Student: The target is a CsbD family protein from Pelomicrobium: MAIDILNSNWKEFRPHAKQWWGELTEDDLDEVEGRRERLIELLQQRYGRTREEAEVDVERFLVRASRFLRPNH

The starting antibody Fv, numbered sequentially along each chain, is: VH: EVQLVESGGGLVQPGGSLRLSCAASGFTYSTRNFHWVRQAPGKGLEWVAAIRTIRGTTYYADSVKGRFTISADTSKNTAYLQMNSLRAEDTAVYYCSRRLRFSLGFVWGQGTLVTVSS VL: DIQMTQSPSSLSASVGDRVTITCRASQDIYSNLAWYQQKPGKAPKLLIYSSNKLDSGVPSRFSGSRSGTDFTLTISSLQPEDFATYYCQQGREYPLTFGQGTKVEIK

The two are predicted to dock like this:
């Protein structure tokens, strides 16, 4: 599931998340630590998104960010 | 109400060491970050160091890297700034601050004066 | 590192004047900019966060705006209690950095 991908790959995904969501600060990304619910909460707070909108945005991010993972992962 | 209280400032000779403390108090939540910001007499604000308390990750301004060490004791809700190899240009009021989770701004203590002079 | 260039370094204005202070970031910081007010002998006080959001209890005569990497603090009608030094700060990435400050004096 997408939650496992985010958590399992947070070290790889963190710099891409920072670029994808420019409004998130370094402290925000530290709060996330690969936790999907925390990321959704921050997107609602920083971007004024509904929960549903934030969930869609996370899925779009995961699709793009997975292209940076090594093959056979 | 969250309150930040700095202590440990004073007069020290060049090359000396000093340790600052910052005690956070309040009942709302554990402090997740501490920052030190300094202001030399008559000068502007300069960010010095930060610690994220969840993993203990630290960050330093180039002007202090290698000489200053920030740490935290989360059980006491307290941060420290160990300052070694002090120089005259380190003379400043040192503020402890923290970034609020939702406001993105800093809450500040009242500061502690460090004077580095012969 | 992100440099914050703040201007002017000082200004004199009369009560009732519209005052503007600007900061330019050396690279994109999005809305990750705060404005602080500092009076002599006191710690800085947060006025604006996220480039344009007022902190609780800050008078509405203060406002912030962003155009790309240029940020502006505006005081729409200067009051006697507003003379102070103002600083911008970027929060986008470490090291966090401040503008040089703007001292606002009343004529």
């Amino acid at each position: 599931m997408a939650i496992d991908i985010l958590n399992s790959n947070w070290k790889e995904f963190r710099p891409h998340a920072k670029q994808w969501w420019g409004e998130l600060t370094e402290d925000d990304l530290d709060e996330v630590e690969g936790r999907r619910e925390r990321l959704i909460e921050l997107l609602q707070q920083r971007y004024g998104r509904t929960r549903e909108e934030a969930e869609v945005d996370v899925e779009r991010f995961l699709v793009r960010a997975s292209r940076f993972l090594r093959p056979n992962h | 109400e969250v309150q930040l209280v700095e202590s440990g400032g004073g007069l020290v000779q060049p090359g000396g060491s000093l340790r600052l403390s910052c005690a956070a108090s309040g009942f709302t939540y554990s402090t997740r970050n501490f920052h030190w910001v300094r202001q030399a007499p008559g000068k502007g604000l300069e960010w010095v160091a930060a610690i994220r308390t969840i993993r203990g990750t630290t960050y330093y301004a180039d002007s202090v890297k290698g000489r200053f060490t920030i740490s935290a004791d989360t059980s006491k809700n307290t941060a420290y700034l160990q300052m070694n190899s002090l120089r005259a240009e380190d003379t400043a009021v040192y503020y402890c601050s923290r970034r609020l989770r939702f406001s993105l701004g800093f809450v500040w203590g009242q500061g502690t004066l460090v004077t580095v002079s012969s | 590192d992100i440099q914050m260039t703040q201007s002017p370094s000082s200004l004199s204005a009369s009560v009732g004047d519209r005052v503007t202070i600007t900061c330019r970031a050396s690279q994109d910081i999005y809305s990750n900019l705060a404005w602080y007010q500092q009076k002599p002998g006191k710690a800085p006080k947060l006025l604006i966060y996220s480039s344009n959001k007022l902190d609780s209890g800050v008078p509405s005569r203060f406002s912030g705006s962003r155009s790309g990497t240029d940020f502006t603090l505006t005081i729409s009608s200067l009051q006697p209690e507003d003379f102070a030094t103002y600083y911008c700060q970027q929060g986008r990435e470490y090291p966090l950095t401040f503008g040089q400050g703007t001292k606002v004096e009343i004529k």

All structures and binding effects here are computed estimates that only experiments could confirm.

What happens with heavy-chain Y59E and light-chain S31E?

Tutor: The pair is expected to hurt. Light-chain Ser31 hydrogen-bonds to target Glu23, while heavy-chain Tyr59 only grazes target Asp30. The variant has no reliable pose, but both new glutamates would sit near acidic side chains, so repulsion is plausible.

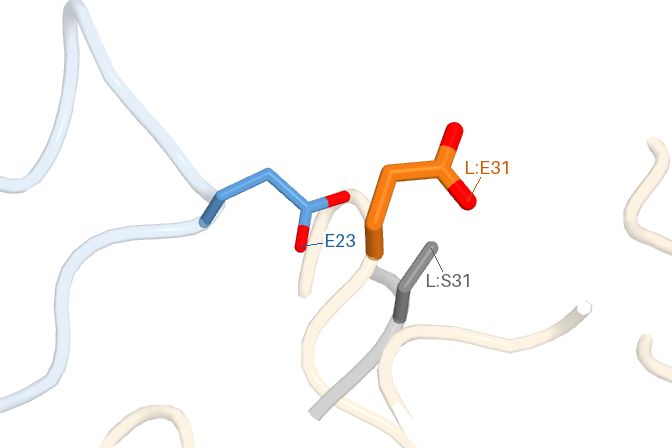
Light-chain S31E beside target Glu23, with the old side chain gray, the new one orange and target residues blue. These views use one predicted model apiece and draw its polar contacts as dashes; the text counts only contacts that most of the models share.

Student: What about light-chain Y30N and S31R?

Tutor: This variant ranks lower than the starting design. Tyr30 rests against target Gly22, next to Ser31's bonds with target Glu23. Arginine could suit that acid, but losing the ring and the small hydroxyl may outweigh it. Without a dependable pose, that remains a guess.

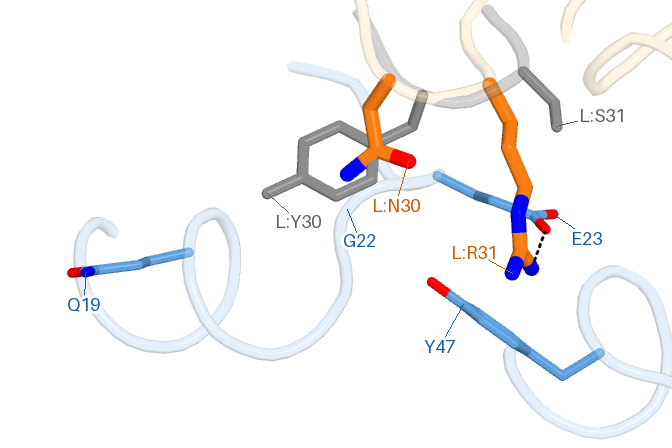
Light-chain Y30N and S31R near target Gly22 and Glu23.

Student: And heavy-chain I54F and R101Y with light-chain Y30R?

Tutor: Predicted binding is reduced, and the placement becomes uncertain. Heavy-chain Arg101 forms a salt bridge with target Glu41, which tyrosine cannot do. That is a likely cost, though the variant also replaces light-chain Tyr30 and enlarges heavy-chain residue 54 at the fringe of target Glu31.

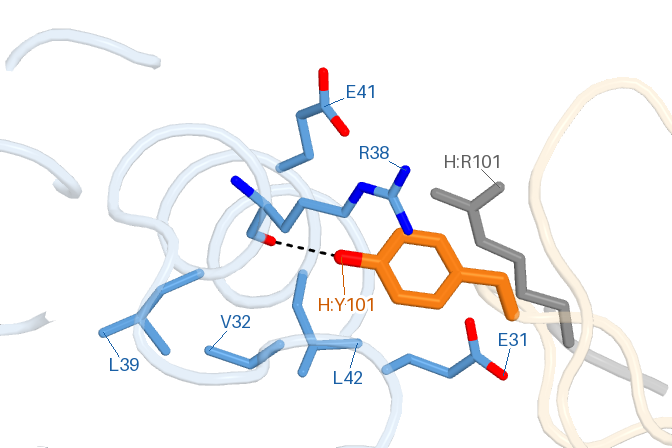
Heavy-chain R101Y near target Glu31, Arg38 and Glu41.

Student: How do heavy-chain R32Y and R99K fare with light-chain Y94L?

Tutor: They are expected to hurt. In the incumbent, heavy-chain Arg32 and Arg99 pair with target Glu31 and Asp27, respectively. Light-chain Tyr94 lies against target Glu26 and hydrogen-bonds to Asp27. No clear pose emerges, but leucine has no hydroxyl to offer these acids.

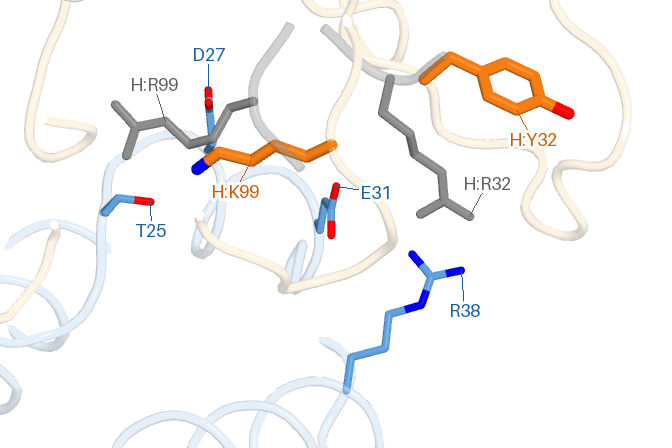
Heavy-chain R32Y and R99K near target Asp27 and Glu31.

Student: Suppose we make heavy-chain H35K and F102D plus light-chain R92W?

Tutor: That ranks far lower, with no trustworthy pose. Heavy-chain Phe102 contacts target Gln45, light-chain Arg92 contacts target Lys18, and heavy-chain His35 just brushes target Asp27. Putting aspartate in place of a ring on a largely acidic surface looks costly, though the effects cannot be separated.

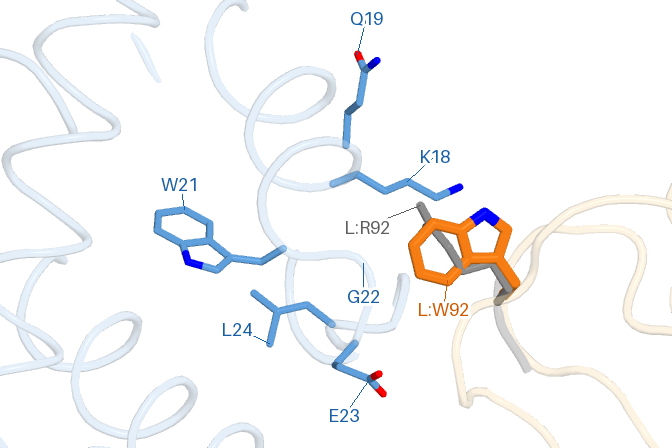
Light-chain R92W, overlaid on the earlier pose, near target Lys18 and Gly22.

Student: What do heavy-chain R32Y and R99K do by themselves?

Tutor: Predicted binding is essentially unchanged. Lys99 keeps the salt bridge to target Asp27. Tyr32 gives up the one to target Glu31, but also removes a positive charge near target Arg38. Since adding light-chain Y94L to this pair ranks lower, Tyr94 appears to matter. The starting design remains the incumbent.

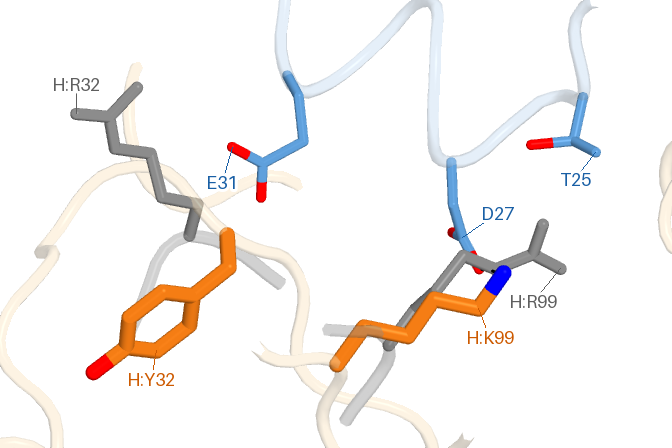
Heavy-chain R32Y and R99K near target Asp27 and Glu31, with the old binder overlaid on the new pose.

Student: What about R55Y, F102T and L104W in the heavy chain?

Tutor: They rank about level with the incumbent and are not kept. Tyr55 settles against target Glu33, and Trp104 covers target Gln45 as well as Arg46. However, Thr102 makes no lasting contact, and heavy-chain Arg99 loses its salt bridge to target Asp27. Gains and losses may cancel.

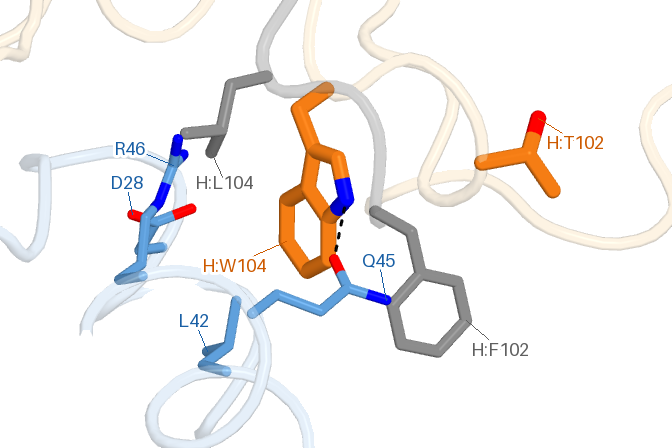
Heavy-chain F102T and L104W near target Gln45 and Arg46, with the old binder overlaid.

Student: And heavy-chain R99K with light-chain G91L?

Tutor: This is expected to help, and it becomes the incumbent. The substituted residues explain little: Lys99 still touches target Asp27 but without the salt bridge, and Leu91, like glycine, only skims target Thr25. Elsewhere, heavy-chain Phe102 shifts from target Gln45 onto Glu31 and Val32, and light-chain Tyr30 reaches target Glu23. Leucine may restrain its loop and so favor this seating.

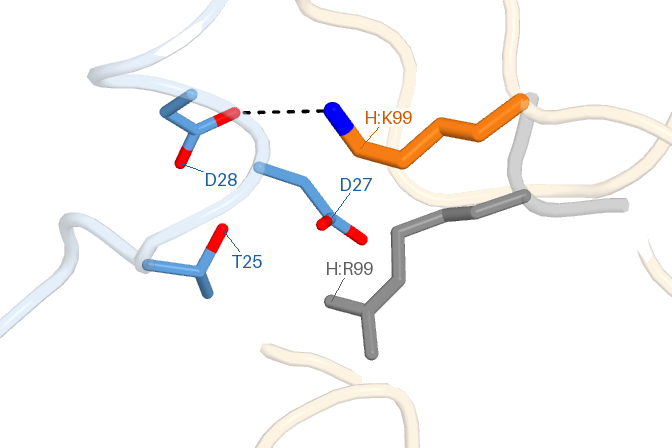
Heavy-chain R99K near target Thr25, Asp27 and Asp28.

Student: From there, what if heavy-chain K99R is combined with light-chain Y30R and S31T?

Tutor: Predicted binding holds steady, so the incumbent stays. Arg99 bridges to target Asp27 and Asp28 but approaches target Arg46. Arg30 covers target Gly22 and Glu23 as tyrosine does, and Thr31 preserves serine's hydrogen bonds. Meanwhile, light-chain Asn32 and Arg66 lose their links to target Glu23, perhaps offsetting the new bridges.

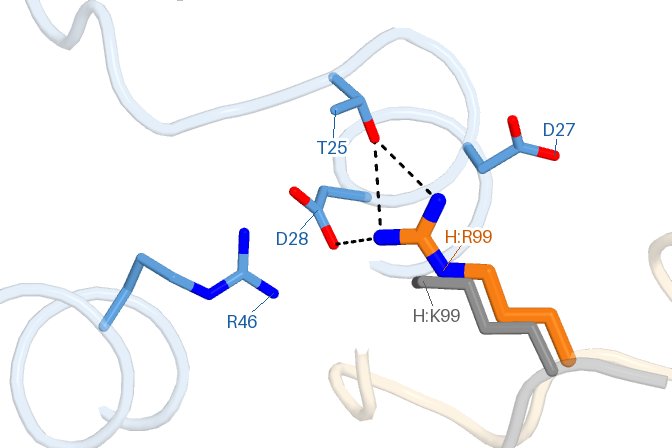
Heavy-chain K99R among target Asp27, Asp28 and Arg46.

Student: How does the heavy chain take Y29K, R101T and F102V?

Tutor: Predicted binding is sharply reduced, and no pose is convincing. Tyr29 is peripheral, but Arg101 pairs with target Glu41, and Phe102 now nestles among target Asp28, Glu31, Val32, Arg38, Glu41 and Leu42. Threonine lacks the charge and valine the reach, so the variant probably dismantles the center of the interface.

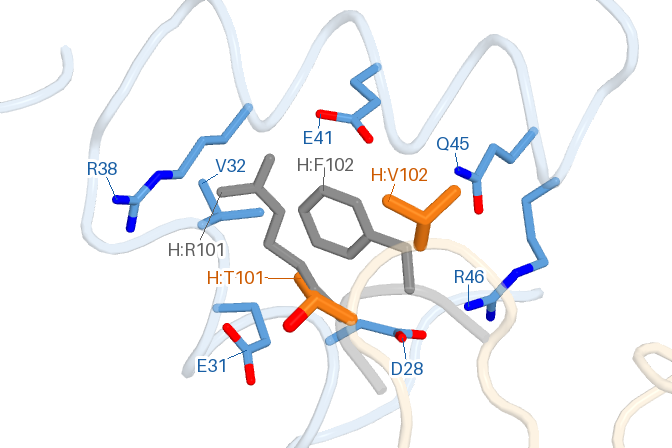
Heavy-chain R101T and F102V, overlaid on the earlier pose, near target Val32, Arg38 and Glu41.

Student: What about light-chain L91G and R92Q?

Tutor: The pair ranks much lower. Arg92 hydrogen-bonds to the backbone of target Gly22 and Leu24, which glutamine scarcely reaches. Residue 91 stays marginal to target Thr25, yet heavy-chain Phe102 slips off target Val32 and Arg38. That fits an indirect role for Leu91, although losing Arg92 could also be responsible.

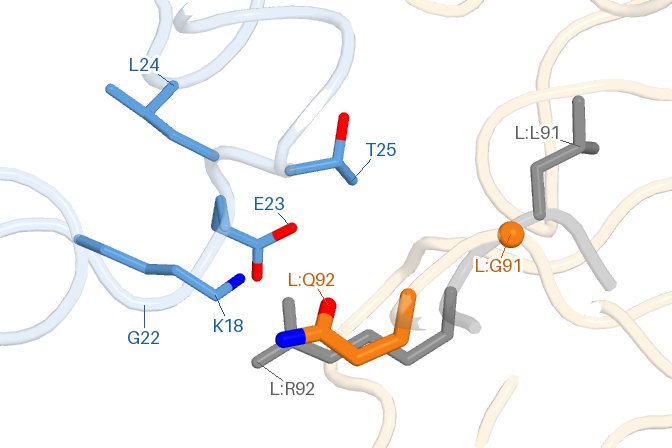
Light-chain L91G and R92Q near target Gly22, Leu24 and Thr25.

Student: And heavy-chain I54R with S103R?

Tutor: The ranking barely moves, and neither is kept. Residue 54 trades contact with target Asp30 for a salt bridge to Glu33, close to the like-charged target Arg35. Heavy-chain Arg32 loses its own bridge to Glu33, so the acid seems merely to change partners. Residue 103 finds no stable contact as serine or arginine.

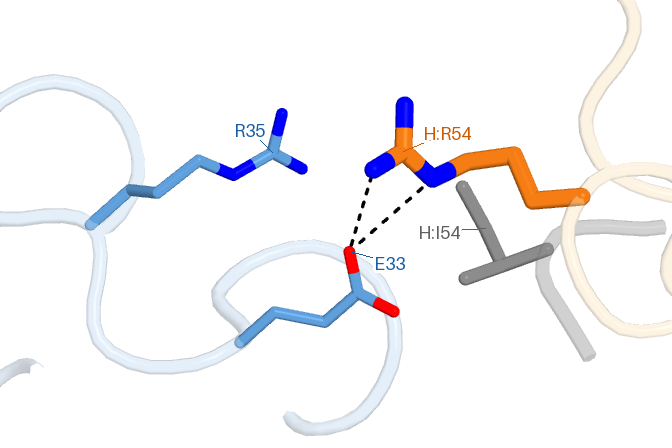
Heavy-chain I54R near target Glu33 and Arg35, with the old binder overlaid.

Student: What comes of heavy-chain L104P with light-chain S31R?

Tutor: Together they are expected to hurt. Pro104 still touches target Arg46, and Arg31 replaces serine's hydrogen bonds to target Glu23 with a salt bridge. But the pose shifts, and heavy-chain Arg32 and Arg52 lose bridges to target Glu33 and Glu26. Proline's rigidity or arginine's length may disturb the fit.

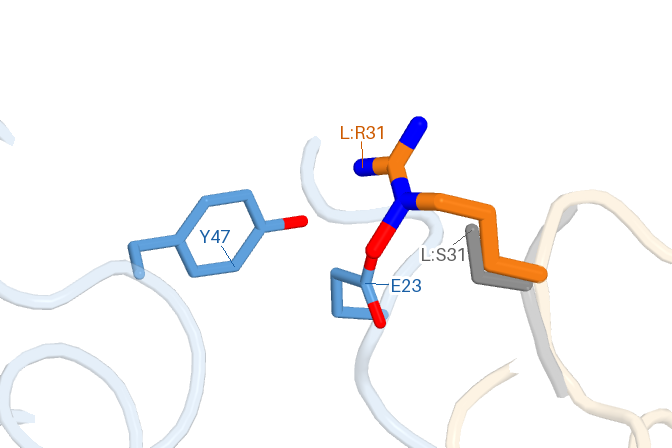
Light-chain S31R near target Glu23 and Tyr47, with the old binder overlaid.

Student: How about heavy-chain F102G and light-chain Y30I?

Tutor: Predicted binding is greatly reduced, leaving no credible pose. Glycine would vacate the space Phe102 fills beside target Val32 and Leu42, and isoleucine replaces the flat ring over target Gly22 and Glu23. I suspect Phe102 more, since its contacts are broader and a variant with arginine at light-chain position 30 holds level.

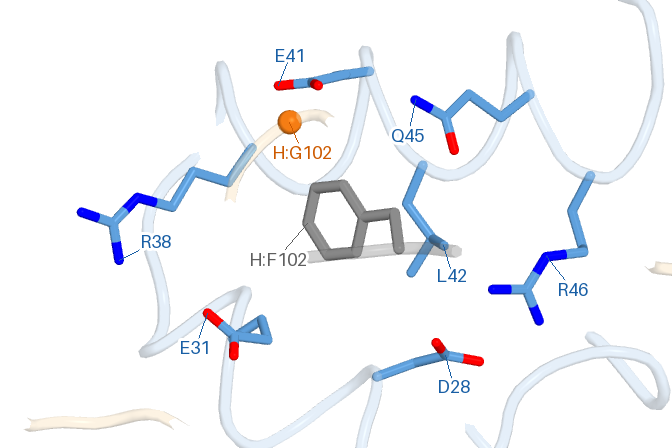
Heavy-chain F102G, overlaid on the earlier pose, near target Glu31, Arg38 and Leu42.

Student: And heavy-chain I54K and R101Y with light-chain L91Y?

Tutor: This combination ranks lower. Tyr101 hardly meets target Glu41, so arginine's salt bridge is gone. Lys54 leaves target Asp30 and sits near target Arg35 without an acidic partner. Tyr91 gains contact with target Thr25, apparently too little to compensate.

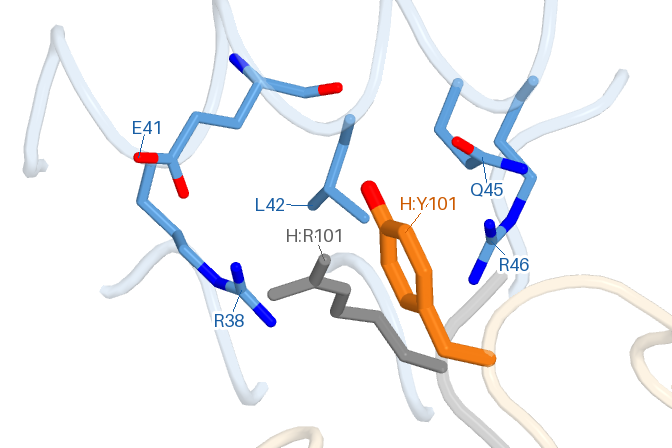
Heavy-chain R101Y near target Arg38 and Glu41, with the old binder overlaid.

Student: What about heavy-chain N33S, I54K and L104S?

Tutor: Predicted binding is improved, making this the new incumbent. Asn33 only grazes target Glu31, whereas Ser33 hydrogen-bonds to target Asp27. Lys54 this time forms a salt bridge with target Glu33, and Ser104 turns leucine's simple contact with target Arg46 into a hydrogen bond. Heavy-chain Phe102 also regains target Gln45. Small hydroxyls seem to suit these charged surroundings, though no substitution can take sole credit.

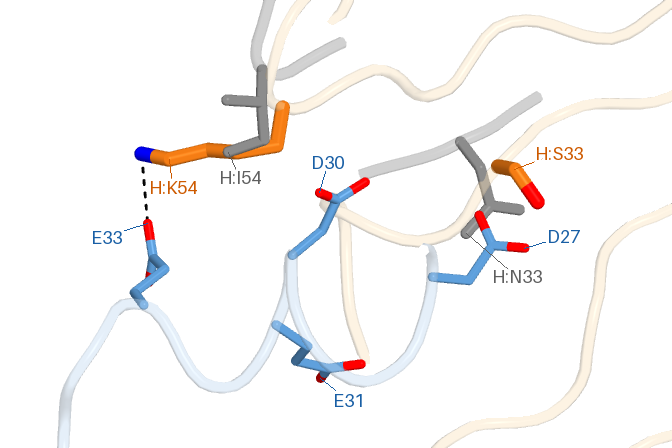
Heavy-chain N33S and I54K near target Asp27 and Glu33.

Student: And heavy-chain S103R and F106L with light-chain E93S?

Tutor: They are expected to hurt, so the incumbent stands. Ser93 gains a hydrogen bond to target Lys18, but Arg103 loses serine's faint contacts, and residue 106 has no consistent contact either way. Heavy-chain Arg52 also loses its bridge to target Glu26. The contacts give no clear cause; a change in loop shape is possible.

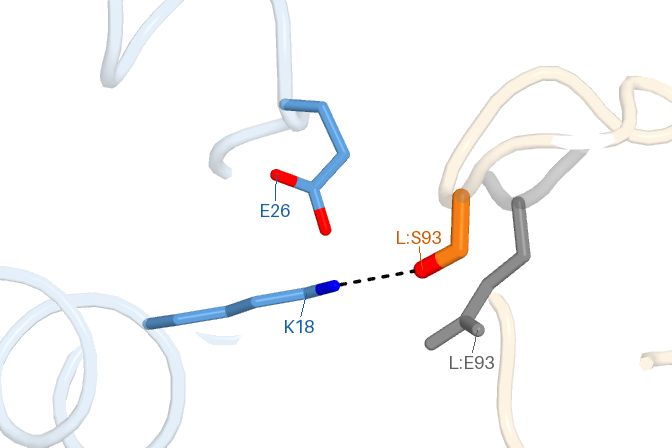
Light-chain E93S near target Lys18 and Glu26.

Student: Which design comes out best overall?

Tutor: The one carrying heavy-chain N33S, I54K, R99K and L104S with light-chain G91L. It ranks far higher than the start, with moderate confidence in its predicted interface.

Its sequence is: VH: EVQLVESGGGLVQPGGSLRLSCAASGFTYSTRSFHWVRQAPGKGLEWVAAIRTKRGTTYYADSVKGRFTISADTSKNTAYLQMNSLRAEDTAVYYCSRKLRFSSGFVWGQGTLVTVSS VL: DIQMTQSPSSLSASVGDRVTITCRASQDIYSNLAWYQQKPGKAPKLLIYSSNKLDSGVPSRFSGSRSGTDFTLTISSLQPEDFATYYCQQLREYPLTFGQGTKVEIK

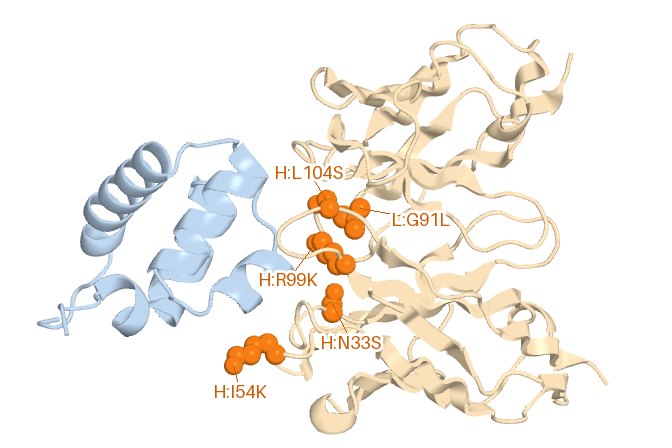
The final complex, with the target pale blue, the binder pale orange and side chains that differ from the start as orange spheres.

Student: So what does this target want from a binder?

Tutor: The predictions favor an aromatic anchor surrounded by well-placed positive charges and hydroxyls. Heavy-chain Phe102 is the anchor, lying between the helices that carry target Val32 and Leu42. Around it in the heavy chain, Arg101 pairs with target Glu31 and Glu41, Lys99 with Asp27, Arg52 with Glu26 and Asp30, Arg55 with Asp30, and Lys54 with Glu33. Position 99 appears to accept either lysine or arginine.

Hydroxyls are favored at heavy-chain Ser33 and light-chain Tyr94 for target Asp27, at heavy-chain Ser104 for target Arg46, and at light-chain Ser31 for target Glu23. Light-chain Tyr30 and Arg92 hold the target loop around Gly22, with Leu91 probably helping indirectly.

The predictions argue against shrinking heavy-chain Phe102 in this pose, removing the charge of heavy-chain Arg101, losing light-chain Tyr94, enlarging light-chain Ser31 beyond threonine, or placing acids opposite the target's own. Most of these lessons are inferred from combined substitutions. Extra positive charge is not enough either: it needs an acidic partner within reach, without displacing an existing bridge.